# An antibody Fv against a Pseudomonas antibiotic biosynthesis monooxygenase

One helical aspartate stood out on the target, an antibiotic biosynthesis monooxygenase from Pseudomonas: basic side chains from three loops of the starting antibody converged on it. All structures and changes in binding described here were computed, and none was measured.

Target sequence: MPQSSAVSHLVFARARKGQSEKLGARLLALIEPSRNASGCLSFALVNAPQDPDLWLISGSWASEDEMNNWLDAPHVQIFSEIVQTCMVSSLDFQTFATEQEAQAKALQMLRTI

Starting Fv: VH: QVQLVQSGAEVKKPGSSVKVSCKASGGSISDDVVSWVRQAPGQGLEWMGWILPEDGRTNYAQKFQGRVIITADESSNTAYMELNSLKSEDTAVYYCAKPDRYRVLRGGELKWKYSDIWGQGTMVTVSS VL: DIVLTQTPLSLPVSLGDQASISCRSSQSVVDLFGINRLHWYLQKPGQSPKLLIYKVSNRASGVPDRFSGSGSGTDFTLKISRVEAEDLGVYFCSQKLLLSQRTFGAGTKLELK

Antibody residues are marked HC (heavy chain) or LC (light chain) and numbered sequentially along each chain. Unmarked residues belong to the target, including that aspartate, Asp72. Each variant was built from and compared with the working design, the best up to that point.

## Around Pro74 and the acidic surface

HC Leu52→Ile altered a CDR-H2 residue that rested against Pro74. Predicted affinity was essentially unchanged, and the starting Fv remained the working design. The isoleucine only grazed Gln77, and LC Leu99 lost contact with Gln84, suggesting some tolerance at both spots.

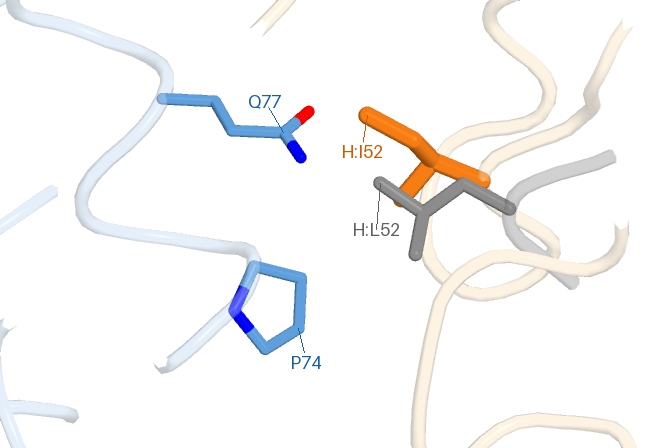
HC Leu52→Ile near Pro74 and Gln77, with the old side chain gray, the new one orange and target residues blue. Throughout, dashed lines are the polar contacts of just the one model drawn; the discussion ignores those that don't recur across predictions.

HC Asp31→Ser/HC Arg103→Leu/LC Lys55→Glu came next. HC Asp31 had brushed Pro74, HC Arg103 had bonded to Ser38 and Glu66, and LC Lys55 had formed a salt bridge with Asp72. The predicted loss was large, and no reliable complex emerged. Removing two cationic partners of target carboxylates, and making one acidic, was a plausible cause.

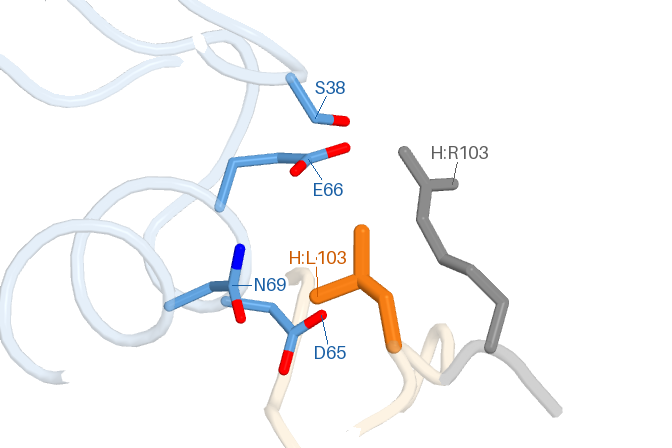
HC Arg103→Leu, overlaid on the earlier pose, with Ser38, Asp65, Glu66 and Asn69.

## CDR-L1 and the hydrophobic patch

In HC Asp31→Tyr/HC Gly107→Ser/LC Phe33→Tyr, the first position lay at the edge of Pro74, the second had no steady contact, and the third sat against Leu71, Phe79 and Phe93. This variant greatly underperformed in silico and could not be placed with confidence. A hydroxyl may have suited the nonpolar patch poorly, although no change was isolated.

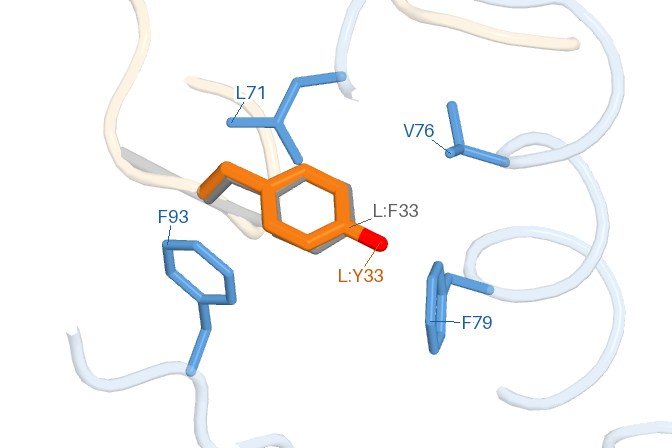
LC Phe33→Tyr, overlaid on the earlier pose, with Leu71, Val76, Phe79 and Phe93.

LC Phe33→Leu/LC Arg37→Gly/LC Leu99→Ile replaced the same ring, an arginine bonded to Asp72 and the Leu71 backbone, and a leucine touching Gln77, Ser80 and Gln84. Predicted affinity was far lower, with the binding mode left uncertain. The loss of either the ring or the salt bridge could have contributed.

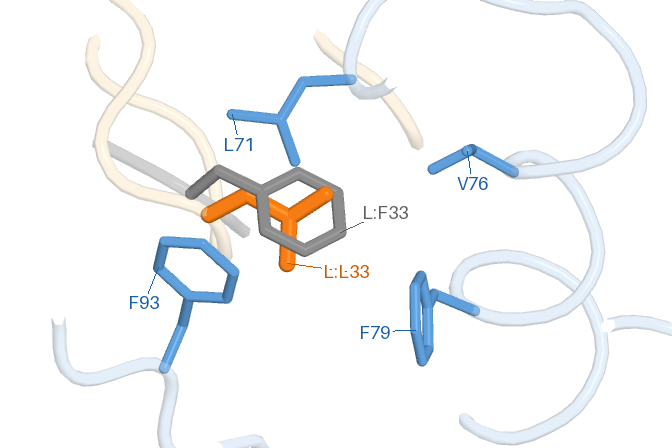
LC Phe33→Leu beside Leu71, Val76, Phe79 and Phe93.

## CDR-H3 at Asn69 and Asp72

HC Asp32→Ala/HC Arg101→Lys/HC Lys111→Arg involved, respectively, a contact with Pro74, a residue that hydrogen-bonded to Asn69 while lying against Asp72, and a faint contact with Asp65. The combination was predicted to be harmful. HC Lys101 kept the hydrogen bond and formed a salt bridge with Asp72, while HC Arg111 paired with Asp65. However, HC Ala32 scarcely reached Pro74 and HC Trp112 left Ser38, so lost packing may have outweighed the added charge pairs.

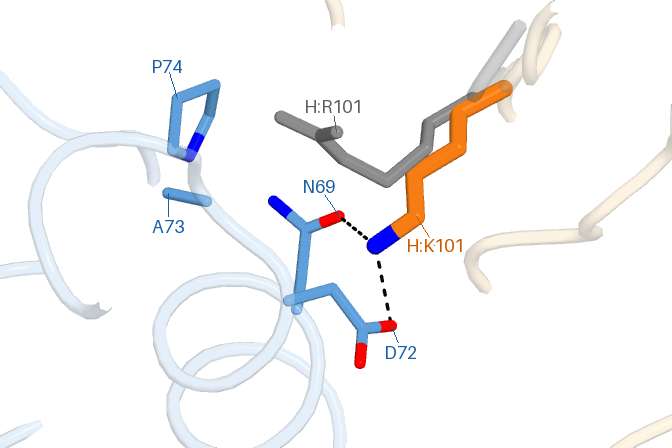
HC Arg101→Lys with Asn69, Asp72, Ala73 and Pro74.

HC Arg101→Ser changed only the partner of Asn69 and Asp72. A large predicted loss followed, and the model settled on no dependable pose. Serine was probably too short to reach either residue.

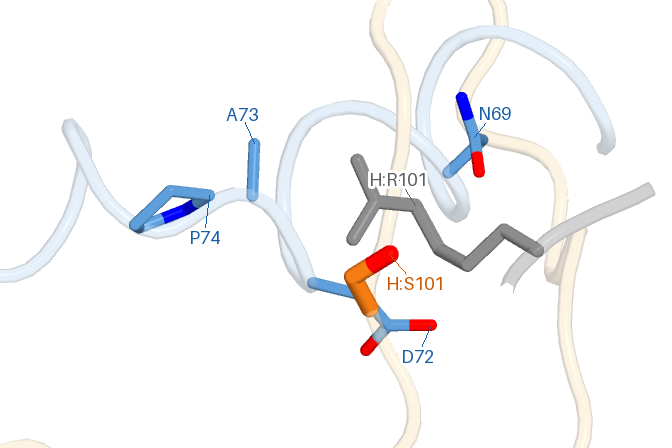
HC Arg101→Ser, overlaid on the earlier pose, near Asn69 and Asp72.

HC Arg101→Leu put a nonpolar side chain at that position. It too was predicted to be very harmful and gave no credible complex. Together, the two single changes suggested that the site needed length and a positive, hydrogen-bonding tip.

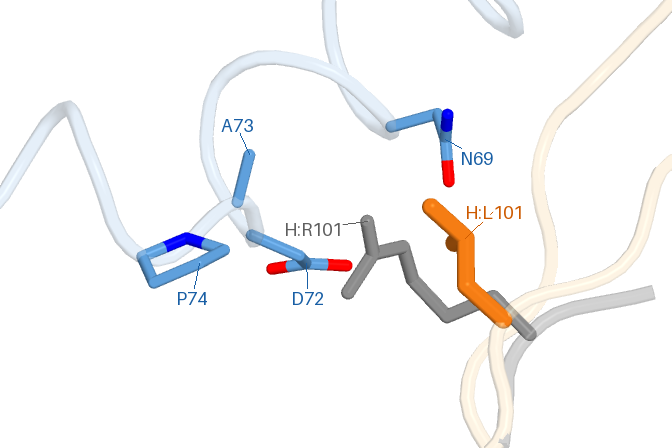
HC Arg101→Leu, overlaid on the earlier pose, near Asn69 and Asp72.

## The polar rim

HC Arg57→Lys/HC Tyr114→Gln/LC Leu98→Lys altered an arginine paired with Glu81 but close to the like-charged Arg26, along with two residues lacking steady contacts. The variant outperformed the starting Fv in silico and became the working design. HC Lys57 kept both relationships, HC Gln114 hydrogen-bonded to Asp72, and LC Lys98 skimmed Gln84, which LC Leu99 no longer touched. The new bond to Asp72 was a possible source of the gain, but was not tested alone.

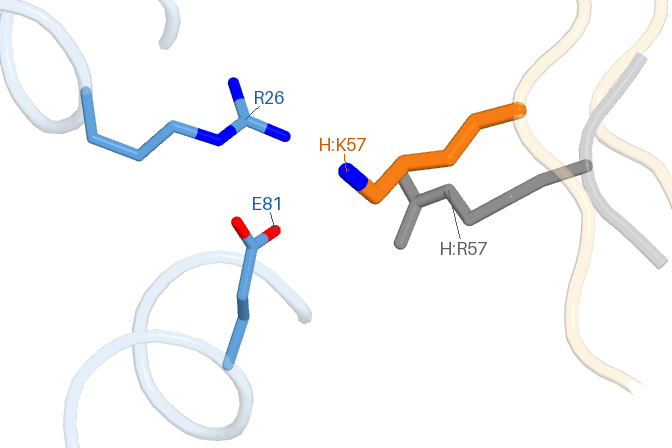
HC Arg57→Lys with Arg26 and Glu81.

HC Arg103→Lys exchanged the cation that hydrogen-bonded to Ser38 and formed a salt bridge with Glu66. Predicted affinity was higher, and the change was carried forward. Lysine made the same interactions, so the contacts did not explain the gain.

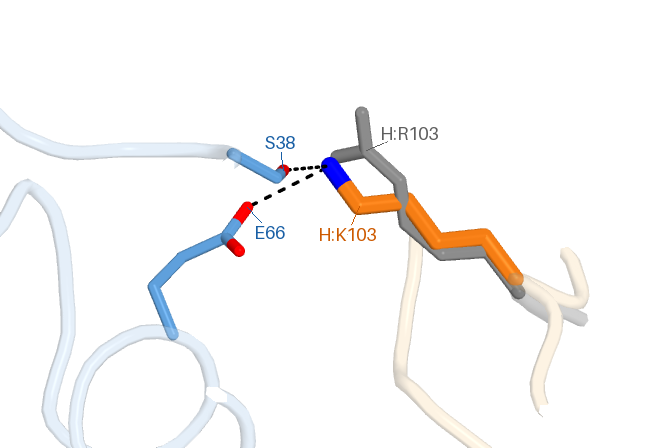
HC Arg103→Lys with Ser38 and Glu66.

HC Lys103→Arg/HC Gln114→Tyr/LC Leu32→Ile reverted the partners of Glu66 and Asp72 and altered a leucine lying against Phe79 and Val83. The result was a predicted loss. HC Arg103 kept its contacts, HC Tyr114 made no bond to Asp72, LC Ile32 traded Val83 for Leu91, and HC Glu54 came to rest against His75. The return to arginine, already less favored on its own, probably accounted for part of the decline.

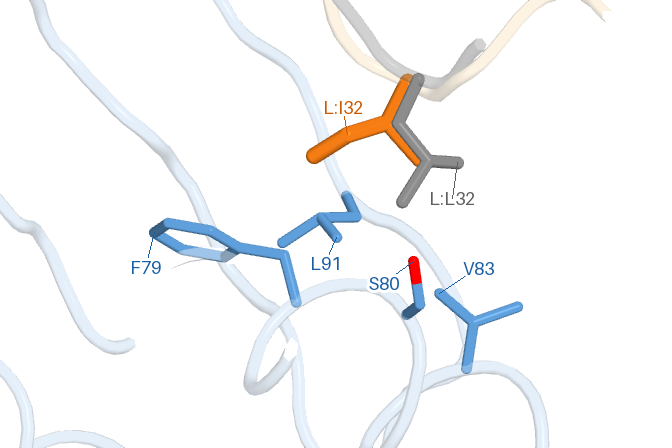
LC Leu32→Ile among Phe79, Ser80, Val83 and Leu91.

## Nonpolar contacts of both chains

HC Asp32→Ser/HC Leu52→Val/LC Phe33→Leu shrank two neighbors of Pro74 and the ring that by then touched Leu71, Val76, Phe79 and Phe93. It fell far below the working design in silico, with no trustworthy placement. Smaller side chains may have left both surfaces poorly covered.

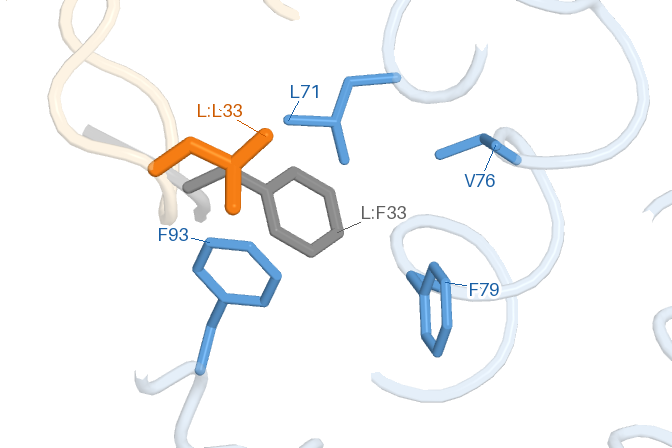
LC Phe33→Leu, overlaid on the earlier pose, with Leu71, Val76, Phe79 and Phe93.

HC Leu52→Tyr/HC Lys103→Tyr/HC Trp112→Arg affected the contact with Pro74, the salt bridge with Glu66, and a tryptophan that spanned Ser38, Asp65, Glu66 and Asn69 and hydrogen-bonded to both acids. Predicted affinity dropped sharply, and the pose was unresolved. Arginine matched the local charge but perhaps could not replace the broad indole face, though either tyrosine might also have been responsible.

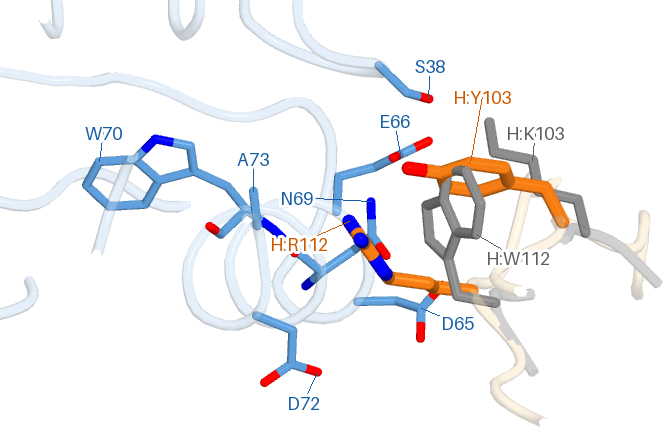
HC Trp112→Arg/HC Lys103→Tyr, overlaid on the earlier pose, near Ser38, Asp65, Glu66 and Asn69.

LC Phe33→Ile was a lone change to the ring in the hydrophobic patch. It was predicted to be strongly harmful. Isoleucine still reached Leu71 and Phe93 but missed Val76 and Phe79, and HC Gln114 lost its bond to Asp72. Hydrophobicity alone thus seemed insufficient without the size and flat shape of phenylalanine.

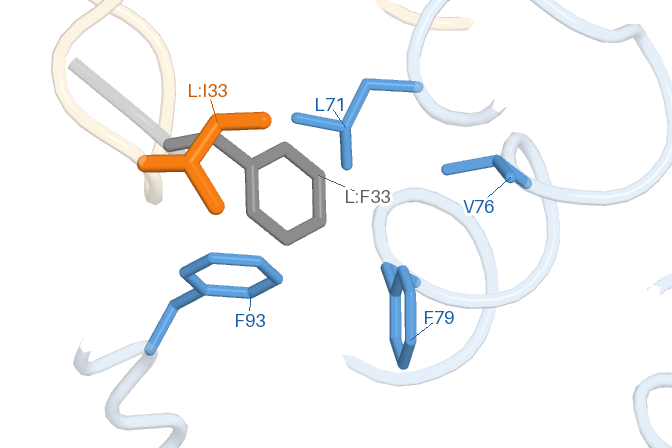
LC Phe33→Ile with Leu71, Val76, Phe79 and Phe93.

## CDR-L3 along the Gln77–Gln84 helix

HC Arg106→Glu/LC Leu99→Phe/LC Arg102→His replaced two arginines without steady contacts and a leucine touching Gln77 and Ser80. It produced a predicted gain and became the working design. LC Phe99 lay along Gln77, Ser80, Glu81 and Gln84, with a backbone hydrogen bond to Gln77, while the other two positions stayed clear of the target. Elsewhere, HC Asp55 paired with Arg26, LC Lys98 reached Asp72, and LC Ser100 hydrogen-bonded to Gln84. Fuller coverage of the helix was a likely explanation, though the altered charges may also have mattered.

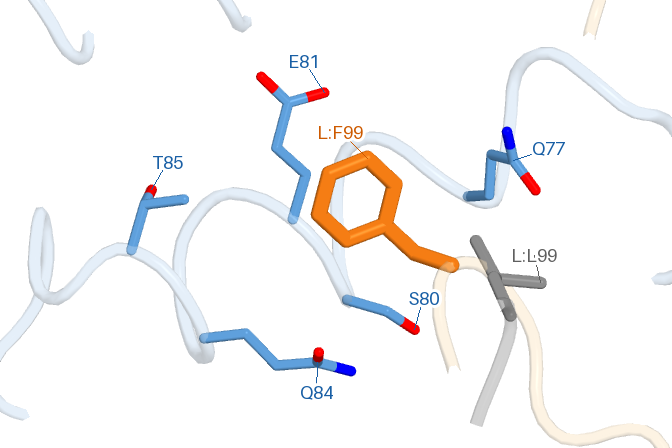
LC Leu99→Phe along Gln77, Ser80, Glu81, Gln84 and Thr85.

LC Phe99→Ser removed that ring from the helix and changed nothing else. Predicted affinity was much lower, and no convincing complex was obtained. Because serine could still offer a backbone hydrogen bond, the missing bulk was the probable cause.

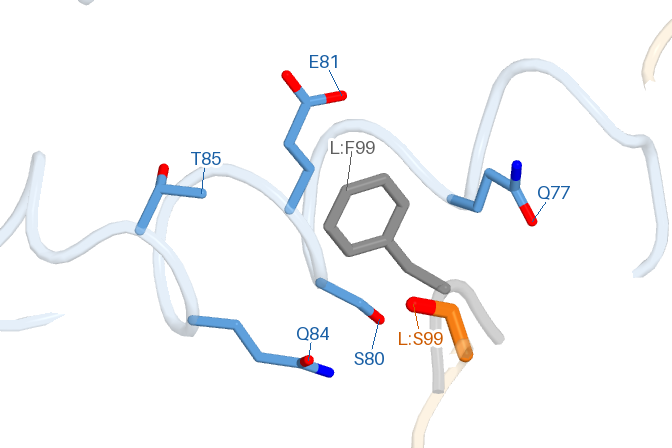
LC Phe99→Ser, overlaid on the earlier pose, near Gln77, Ser80, Glu81 and Gln84.

LC Lys98→Leu/LC Phe99→Leu/LC Ser100→Gly altered the ring and both neighbors. The lysine had touched Asp72 and Gln77 and bonded to the Asp72 backbone, and the serine had bonded to Gln84. The variant underperformed by a wide margin in silico. LC Leu98 kept only Gln77, LC Leu99 lost Gln84 and the backbone bond, and LC Gly100 made no steady contact. HC Trp50 also left Gln77, and HC Lys57 parted from Glu81 and Arg26, suggesting that the disturbance spread across both chains.

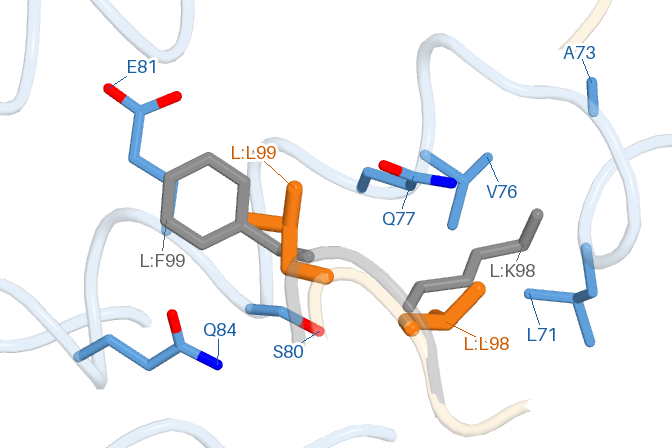
LC Lys98→Leu/LC Phe99→Leu near Gln77, Ser80, Glu81 and Gln84.

LC Ser100→Leu replaced only the hydrogen-bond partner of Gln84. It was predicted to be harmless but brought no clear gain, and was not retained. Leucine leaned against Gln84, and LC Lys98 gained a backbone hydrogen bond to Ser80, which may have offset the lost bond.

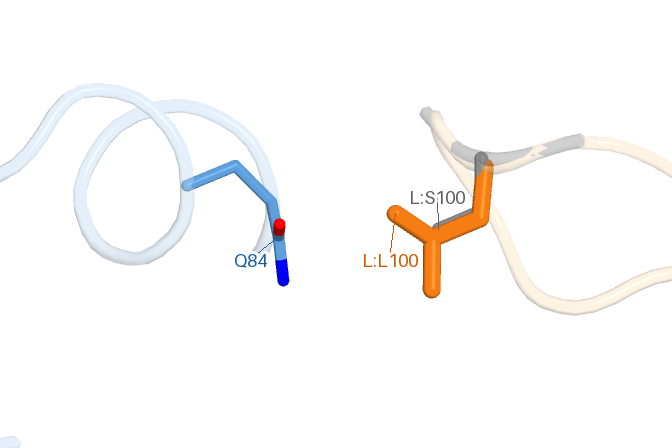
LC Ser100→Leu beside Gln84.

## The resulting interface

The best design carried HC Arg57→Lys/HC Arg103→Lys/HC Arg106→Glu/HC Tyr114→Gln/LC Leu98→Lys/LC Leu99→Phe/LC Arg102→His. Its predicted affinity was far higher than that of the starting Fv, and its interface was modelled with confidence.

Final Fv: VH: QVQLVQSGAEVKKPGSSVKVSCKASGGSISDDVVSWVRQAPGQGLEWMGWILPEDGKTNYAQKFQGRVIITADESSNTAYMELNSLKSEDTAVYYCAKPDRYKVLEGGELKWKQSDIWGQGTMVTVSS VL: DIVLTQTPLSLPVSLGDQASISCRSSQSVVDLFGINRLHWYLQKPGQSPKLLIYKVSNRASGVPDRFSGSGSGTDFTLKISRVEAEDLGVYFCSQKLKFSQHTFGAGTKLELK

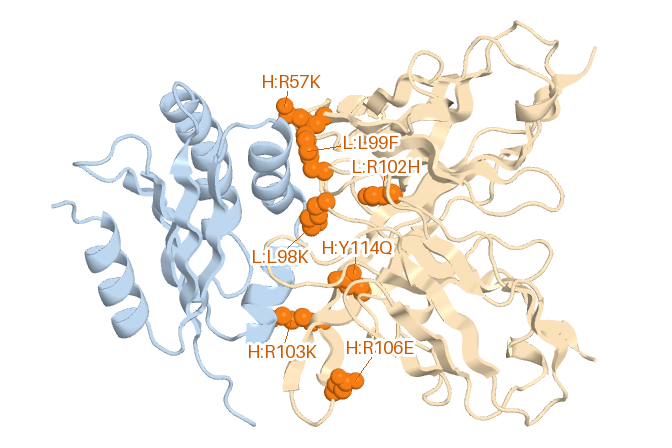
The final complex, with the target pale blue, the Fv pale orange and side chains that differ from the start as orange spheres.

The predictions favored phenylalanine at LC position 33, against Leu71, Val76, Phe79 and Phe93, and at LC position 99, along the helix from Gln77 to Gln84. They also favored arginine at HC position 101, beside Asn69 and Asp72, and lysine over arginine at HC position 103, facing Glu66.

On less direct evidence from combined changes, they supported keeping HC Trp112 over Asp65 and Glu66, HC Asp32 against Pro74, and the cations and hydrogen-bond donors around Asp72: LC Arg37, LC Lys55, LC Lys98 and HC Gln114. HC position 52 tolerated isoleucine, and LC position 100 tolerated leucine. The changes to avoid, by these predictions, were shrinking either phenylalanine and stripping positive charge from the partners of Glu66 and Asp72.